The target is a DUF1987 domain-containing protein from Bacteroidota. Its binding site is a mostly helical surface where exposed hydrophobic side chains lie between a basic patch and an acidic one, with a loop running alongside.

Target sequence: MESIQISATENSPEINFNINEGLFIIKGKSIVSEVDKFYAPILDWLQEFQTKATSEINFIFDLEYFNIFSSKRILFILYTLSDIRARGIDVRVTWYFSMEDDDMKEVGEDYACMVNIPFDFISKSVAHELI

The starting minibinder, 81 residues long: MSQKELKKKVFEVLGSMSDDTLRKVMKLIKKKLGIKDESEEFDVKDLKYFRNTLAEFIKENGLGNVSPEEVIKEFIEYLKQ

Backbone model:
Amino acid sequence: MESIQISATENSPEINFNINEGLFIIKGKSIVSEVDKFYAPILDWLQEFQTKATSEINFIFDLEYFNIFSSKRILFILYTLSDIRARGIDVRVTWYFSMEDDDMKEVGEDYACMVNIPFDFISKSVAHELI
Amino acid sequence: MSQKELKKKVFEVLGSMSDDTLRKVMKLIKKKLGIKDESEEFDVKDLKYFRNTLAEFIKENGLGNVSPEEVIKEFIEYLKQ
């Protein structure tokens, strides 16, 4: 199966799932109004990848903010990753949050409770994001 | 029930809601909490309102072992009061 790449827009995140490097990135803003239209092909891709994954996976959530509808899809992504890890594949999640955004860190910690996947929480400052 | 189990229940209920139901629920939560932000984009801060309000409802009504569908129905009735 092929890697997937979707460019970011003002309301939708960048998607860069690189199978060869085992590096999977969701980055930007997720406030899409047609959330199923955006995420359904991504979730379908991950469901196929679930049965074919053989190498270490580092899955990165670098989200500035997201709406509650996107939060459901993040949950479904994490369930798929949990199934991959249950097959014995080394899977980890990296969760970025702005240092001033306690809500983003807290929701990441709540997601970590839902799955048996090690999370790495990495803070970013507002000044760091401007660089 | 433990805080971990309560958090899991909240996300299970979230995952079982249709987007139309979730939009309705979020409007009801904001109305019940007196939040005047009328944005319908419902960001991470609004997710916090959802998680906290639903968690308190589940805990106070002993709904930890009730199906997500029944929790949703009872939660909507509660929010309309």

All structures and binding effects here are computed, and none has been measured. Each design is compared with its parent, the best sequence so far, and every substitution is in the binder.

## Design 1: F11R + L47F

Phe11 in binder helix 1 rests against target Leu75, Asp110, Tyr111 and Met114, while Leu47 in helix 3 touches target Ile68 and Val107. The modelled interaction gets much weaker. Arg11 hydrogen-bonds to target Tyr79 but leaves Asp110 and Tyr111, and Phe47 adds target Ser71. A charge among hydrophobic residues or crowding at position 47 could be responsible.

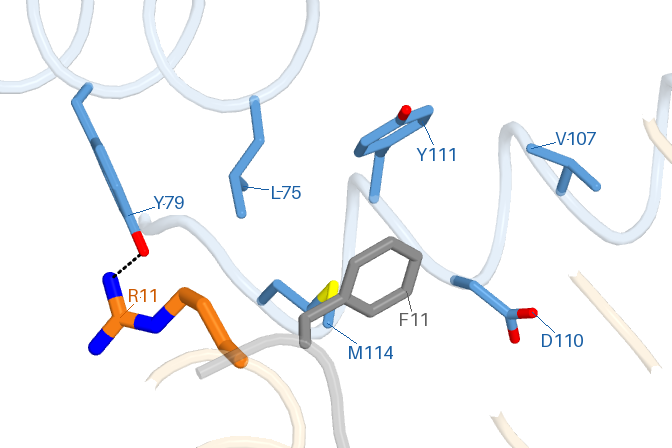
F11R near target Leu75, Tyr79, Tyr111 and Met114, with the old side chain gray, the new one orange and target residues blue. Here and below, any dashes link polar atoms that lie close in one sampled model; the description keeps to bonds found in a majority of the models.

## Design 2: D19E + L22F

In binder helix 2, Asp19 touches target Phe69 and forms salt bridges with Lys72 and Arg73. Binder Leu22 nestles against target Ile68, Phe69 and Lys72. The predicted effect is strongly negative. The binder cannot be placed reliably, so there are no new contacts to interpret. Both side chains grow, which may spoil a close fit.

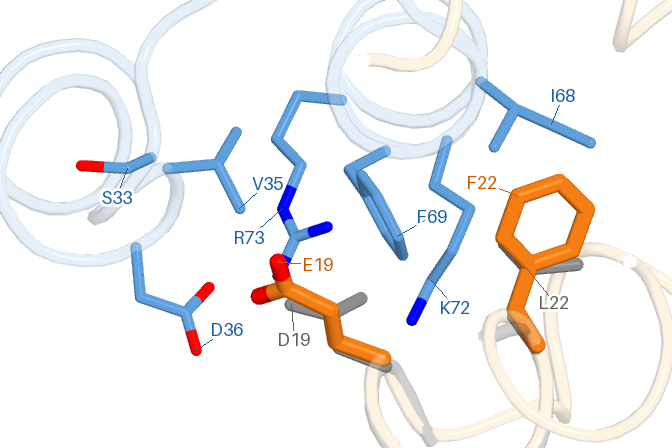
D19E + L22F overlaid on the parent's pose, beside target Ile68, Phe69, Lys72 and Arg73.

## Design 3: K4I + L22E

Lys4 in binder helix 1 only grazes target Cys113, whereas Leu22 sits against target Ile68, Phe69 and Lys72. This pair weakens the modelled interaction greatly. Ile4 finds no lasting partner. Glu22 gains a salt bridge with target Lys72 but loses Ile68, and the ion pair probably cannot repay the cost of stripping water from a carboxylate.

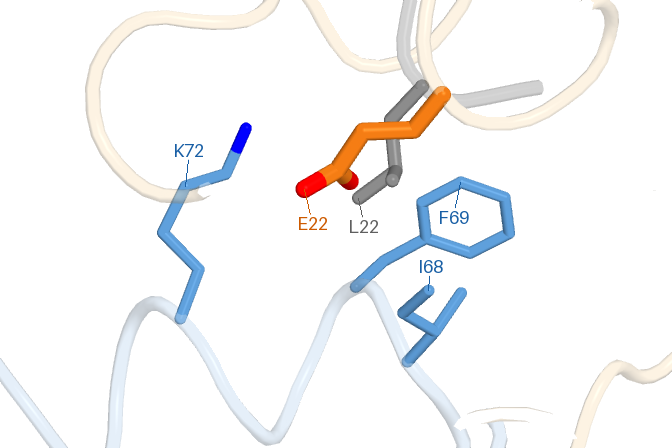
L22E with target Ile68, Phe69 and Lys72.

## Design 4: K7A + D43W

Lys7 in binder helix 1 forms a salt bridge with target Asp110, and Asp43, in a binder loop, brushes target Phe66 and Asn67. The predicted effect is negative. Ala7 gives up the bridge, Trp43 reaches target Ile31 and Tyr65, and binder Val44 loses target Met104. The added aromatic surface apparently does not offset those losses.

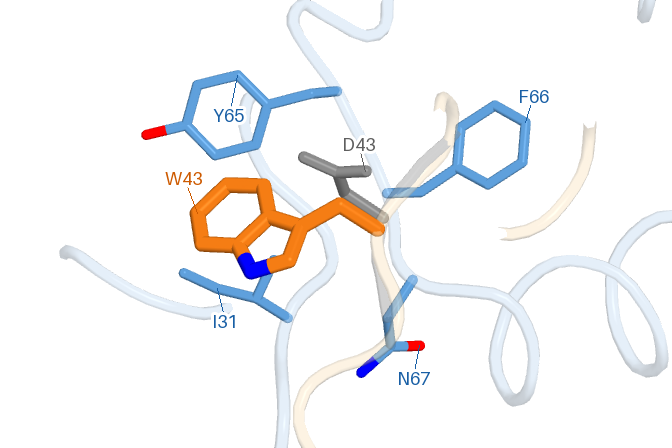
D43W among target Ile31, Tyr65, Phe66 and Asn67.

## Design 5: L22F + E40D

Binder Leu22 contacts target Ile68, Phe69 and Lys72, while the binder's loop residue Glu40 hardly reaches Phe69. The result is a much weaker modelled interaction. Phe22 keeps target Ile68 and Phe69 but loses Lys72, and Asp40 has no stable contact. Binder Leu14 and Phe50 also slip off their partners, suggesting that the larger ring disturbs the surrounding packing.

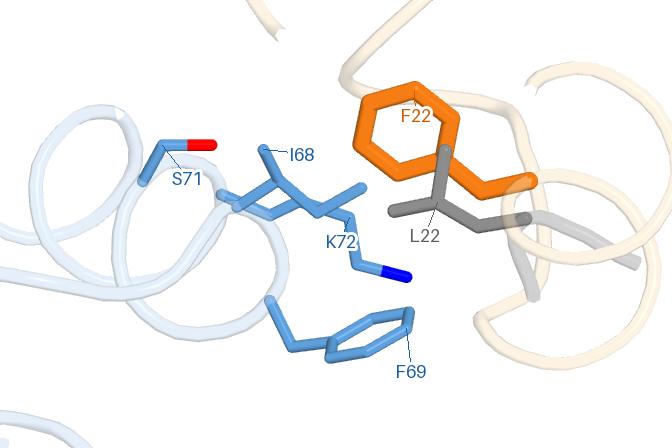
L22F beside target Ile68, Phe69, Ser71 and Lys72.

## Design 6: D19G + E40S

The binder's Asp19 pairs with target Lys72 and Arg73, and its Glu40 skims target Phe69. Replacing both acids has a large negative predicted effect. No dependable bound arrangement emerges. Losing the salt bridges is a plausible cause, and glycine may also loosen helix 2.

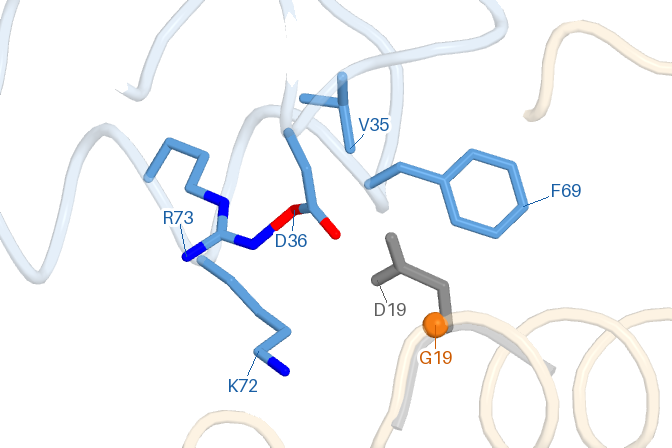
D19G with target Asp36, Phe69, Lys72 and Arg73.

## Design 7: D19Y + R23L

Binder Asp19 and Arg23, a helical turn apart, both lean on target Phe69, with Asp19 also bridging to the basic patch. The modelled interaction becomes far weaker. Where the binder sits is now uncertain, but neither tyrosine nor leucine can supply the negative charge that target Lys72 and Arg73 seem to prefer.

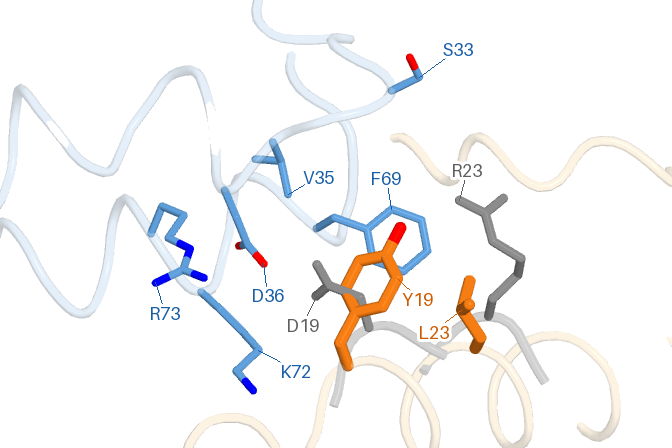
D19Y + R23L near target Phe69, Lys72 and Arg73.

## Design 8: K7E + V44A

Binder Lys7 pairs with target Asp110. Val44, in binder helix 3, touches target Phe66, Asp103 and Met104 and shares a backbone hydrogen bond with Phe66. Here the modelled interaction gets weaker. Glu7 puts a like charge beside target Asp110. Ala44 keeps its backbone bond but loses the packing, and the backbone bond between binder Phe42 and target Ile68 disappears. Repulsion and a looser fit may both contribute.

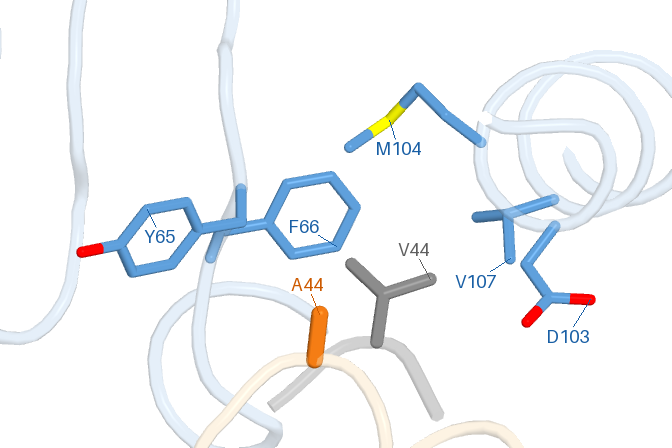
V44A with target Phe66, Asp103, Met104 and Val107.

## Design 9: F11S + R23T

Binder Phe11 covers target Leu75, Asp110, Tyr111 and Met114, and binder Arg23 lies against target Phe69. The predicted effect is about neutral, and the parent stays. Ser11 retains only target Met114, and Thr23 scarcely meets Phe69. New packing by binder Val44, Lys48 and Arg51 might compensate. Despite its broad footprint, the Phe11 ring appears dispensable in this combination.

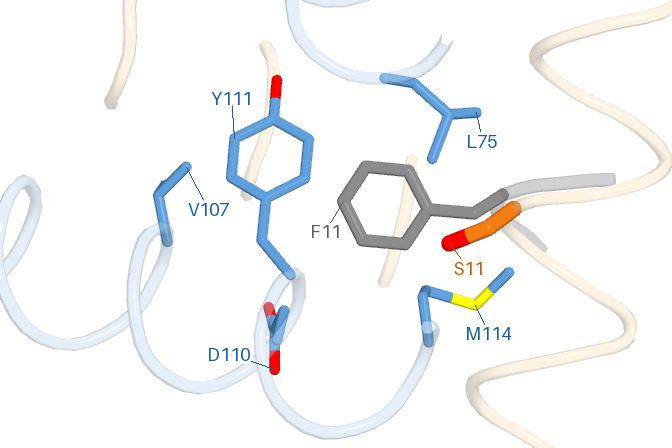
F11S facing target Leu75, Asp110, Tyr111 and Met114.

## Design 10: K7M + D19Q

Both binder residues make salt bridges, Lys7 to target Asp110 and Asp19 to target Lys72 and Arg73. With neutral replacements, the modelled interaction is much weaker. Met7 merely brushes target Met114, and Gln19 holds only Phe69. Binder Leu14 and Leu22 also lose target Lys72, so Asp19 may help hold that lysine where they can reach it.

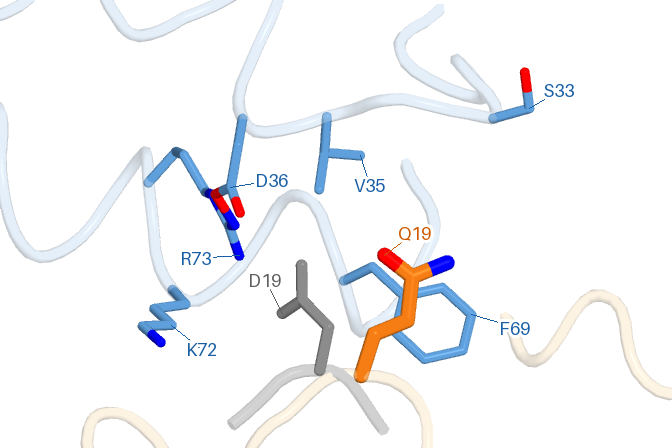
D19Q beside target Asp36, Phe69, Lys72 and Arg73.

## Design 11: K8Q + D43G

Lys8 in binder helix 1 rests on target Met114, and binder Asp43 lightly touches target Phe66 and Asn67. The predicted effect is positive, making this the new parent. Gln8 stays on target Met114 and adds a hydrogen bond to the backbone of Cys113, while Gly43 remains marginal. The gain could come from that bond, from glycine letting the loop relax, or from both.

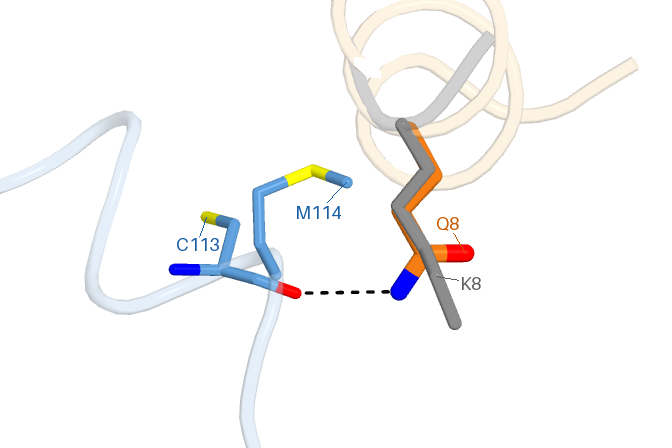
K8Q with target Cys113 and Met114.

## Design 12: F11Y + G43I

In this parent, binder Phe11 touches target Asp110, Tyr111 and Met114, and Gly43 just reaches target Phe66 and Asn67. The modelled interaction weakens. Tyr11 keeps the packing and hydrogen-bonds to target Asp110, and Ile43 meets target Tyr65, but binder Lys48 loses its salt bridge with target Glu106. The contacts do not clearly explain the result, though a branched side chain may strain the loop.

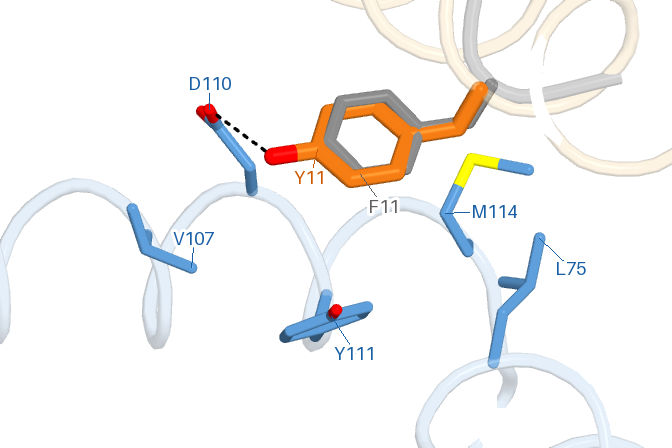
F11Y near target Asp110, Tyr111 and Met114.

## Design 13: D19E + E40R

Binder Asp19 bridges to target Lys72 and Arg73, while binder Glu40 has no regular partner. The predicted effect is large and negative. Glu19 makes neither bridge yet stays close to the like-charged target Asp36, and binder Leu14 and Leu22 lose Lys72. Arg40 stays unengaged. Position 19 therefore seems to need aspartate's length as well as its charge, although an effect of Arg40 cannot be excluded.

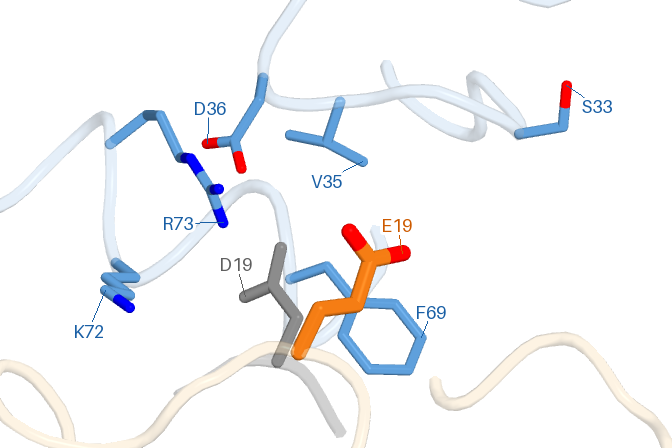
D19E among target Asp36, Phe69, Lys72 and Arg73.

## Design 14: L14Q + R51L

Leu14 in binder helix 1 lies against target Lys72, and Arg51 in helix 3 forms salt bridges with target Glu106 and Asp110. The modelled interaction gets stronger, and both substitutions join the parent. Gln14 hydrogen-bonds to target Ser71, while Leu51 touches Asp110 without either bridge. Binder Lys4 now reaches target Met114 and bonds to Asn116, and binder Gln8 shifts its bond to the Met114 backbone. Better seating of helix 1 may outweigh the lost ion pairs, but neither substitution is tested alone.

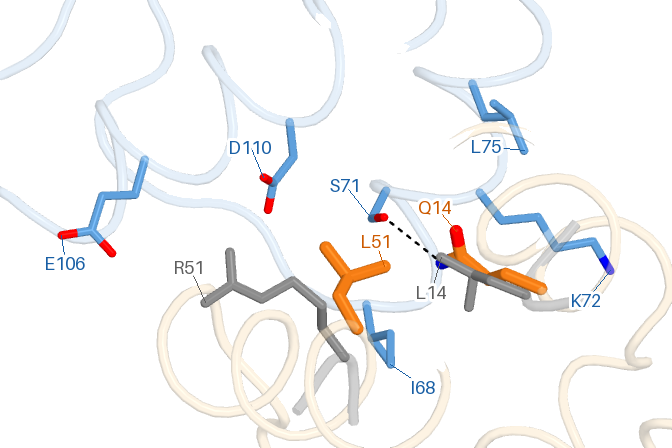
L14Q + R51L with target Ser71, Lys72, Glu106 and Asp110.

## Design 15: E12A + K45R

Glu12 in binder helix 1 grazes target Tyr79, and Lys45 in helix 3 touches target Asp103. The modelled interaction is essentially unchanged, so the parent is kept. Ala12 stays peripheral, and Arg45 adds a salt bridge with target Asp103, perhaps worth little because water competes for both charges.

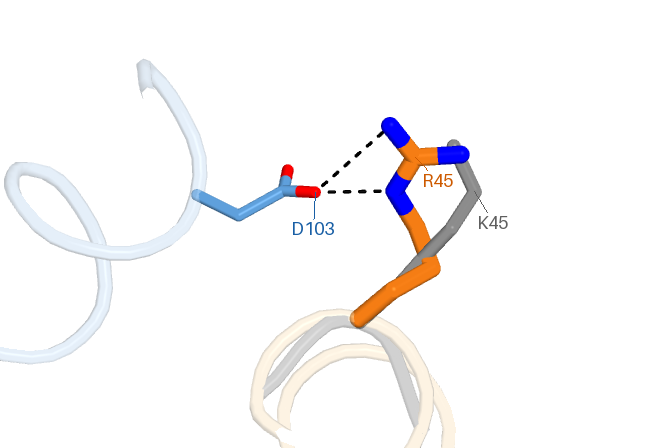
K45R beside target Asp103.

## Design 16: V44A + K45H

Binder Val44 bonds to the backbone of target Phe66 and fits against Phe66, Asp103, Met104 and Val107. Binder Lys45 also touches Asp103. A strongly negative predicted effect follows. His45 keeps its contact, but Ala44 loses both close packing and the backbone bond, and binder Lys4 comes away from its partners. As in design 8, alanine looks too small to anchor helix 3.

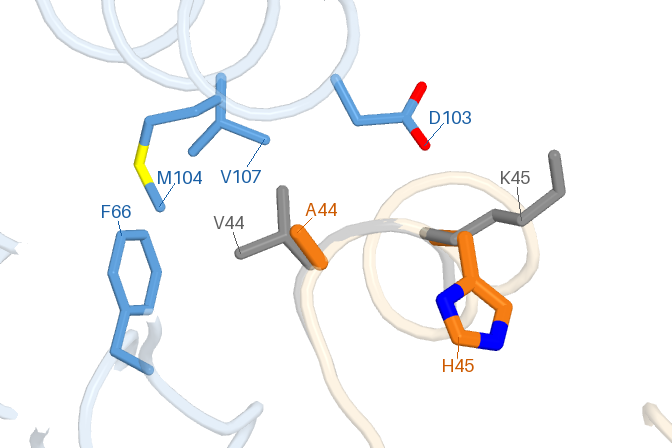
V44A + K45H near target Phe66, Asp103, Met104 and Val107.

## What the target wants

Design 14 is the best overall. It carries K8Q + L14Q + D43G + R51L, and its confidently modelled interaction is much stronger than that of the starting binder.

Final sequence: MSQKELKQKVFEVQGSMSDDTLRKVMKLIKKKLGIKDESEEFGVKDLKYFLNTLAEFIKENGLGNVSPEEVIKEFIEYLKQ

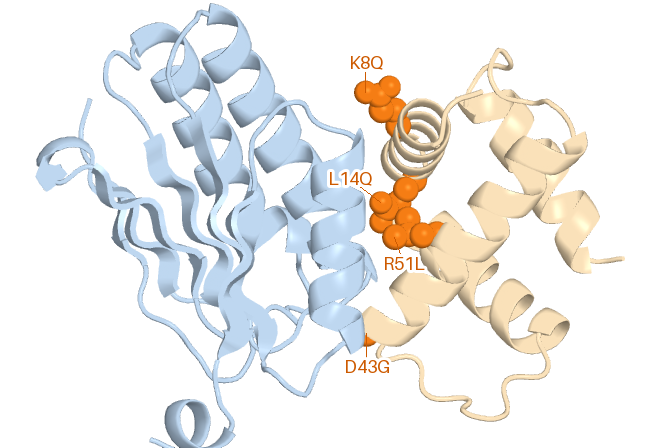
The final complex, with the target pale blue, the binder pale orange and the side chains changed from the start as orange spheres.

The predictions favor a binder that surrounds target Ile68 and Phe69 with hydrophobic side chains, here Leu22, Met26, Phe42, Leu47 and Phe50. The clearest preferences are aspartate at binder position 19, facing target Lys72 and Arg73, leucine at 22, and valine at 44, where the binder's backbone pairs with target Phe66. Along helix 1, they favor hydrogen-bonding glutamines at 8 and 14 and a lysine at 7 opposite target Asp110. Glycine suits loop position 43, and position 51 can do without its charge.

The predictions argue against replacing binder Asp19 even with glutamate, putting a ring or an acid at 22, shrinking Val44, or adding bulk at 43. Position 11 is less clear, since the design with serine holds steady while those with arginine or tyrosine fall back. Because the substitutions come in pairs, these preferences are inferences, but the modelled interface repeatedly gains less from an extra contact than it loses when a well-fitted one is disturbed.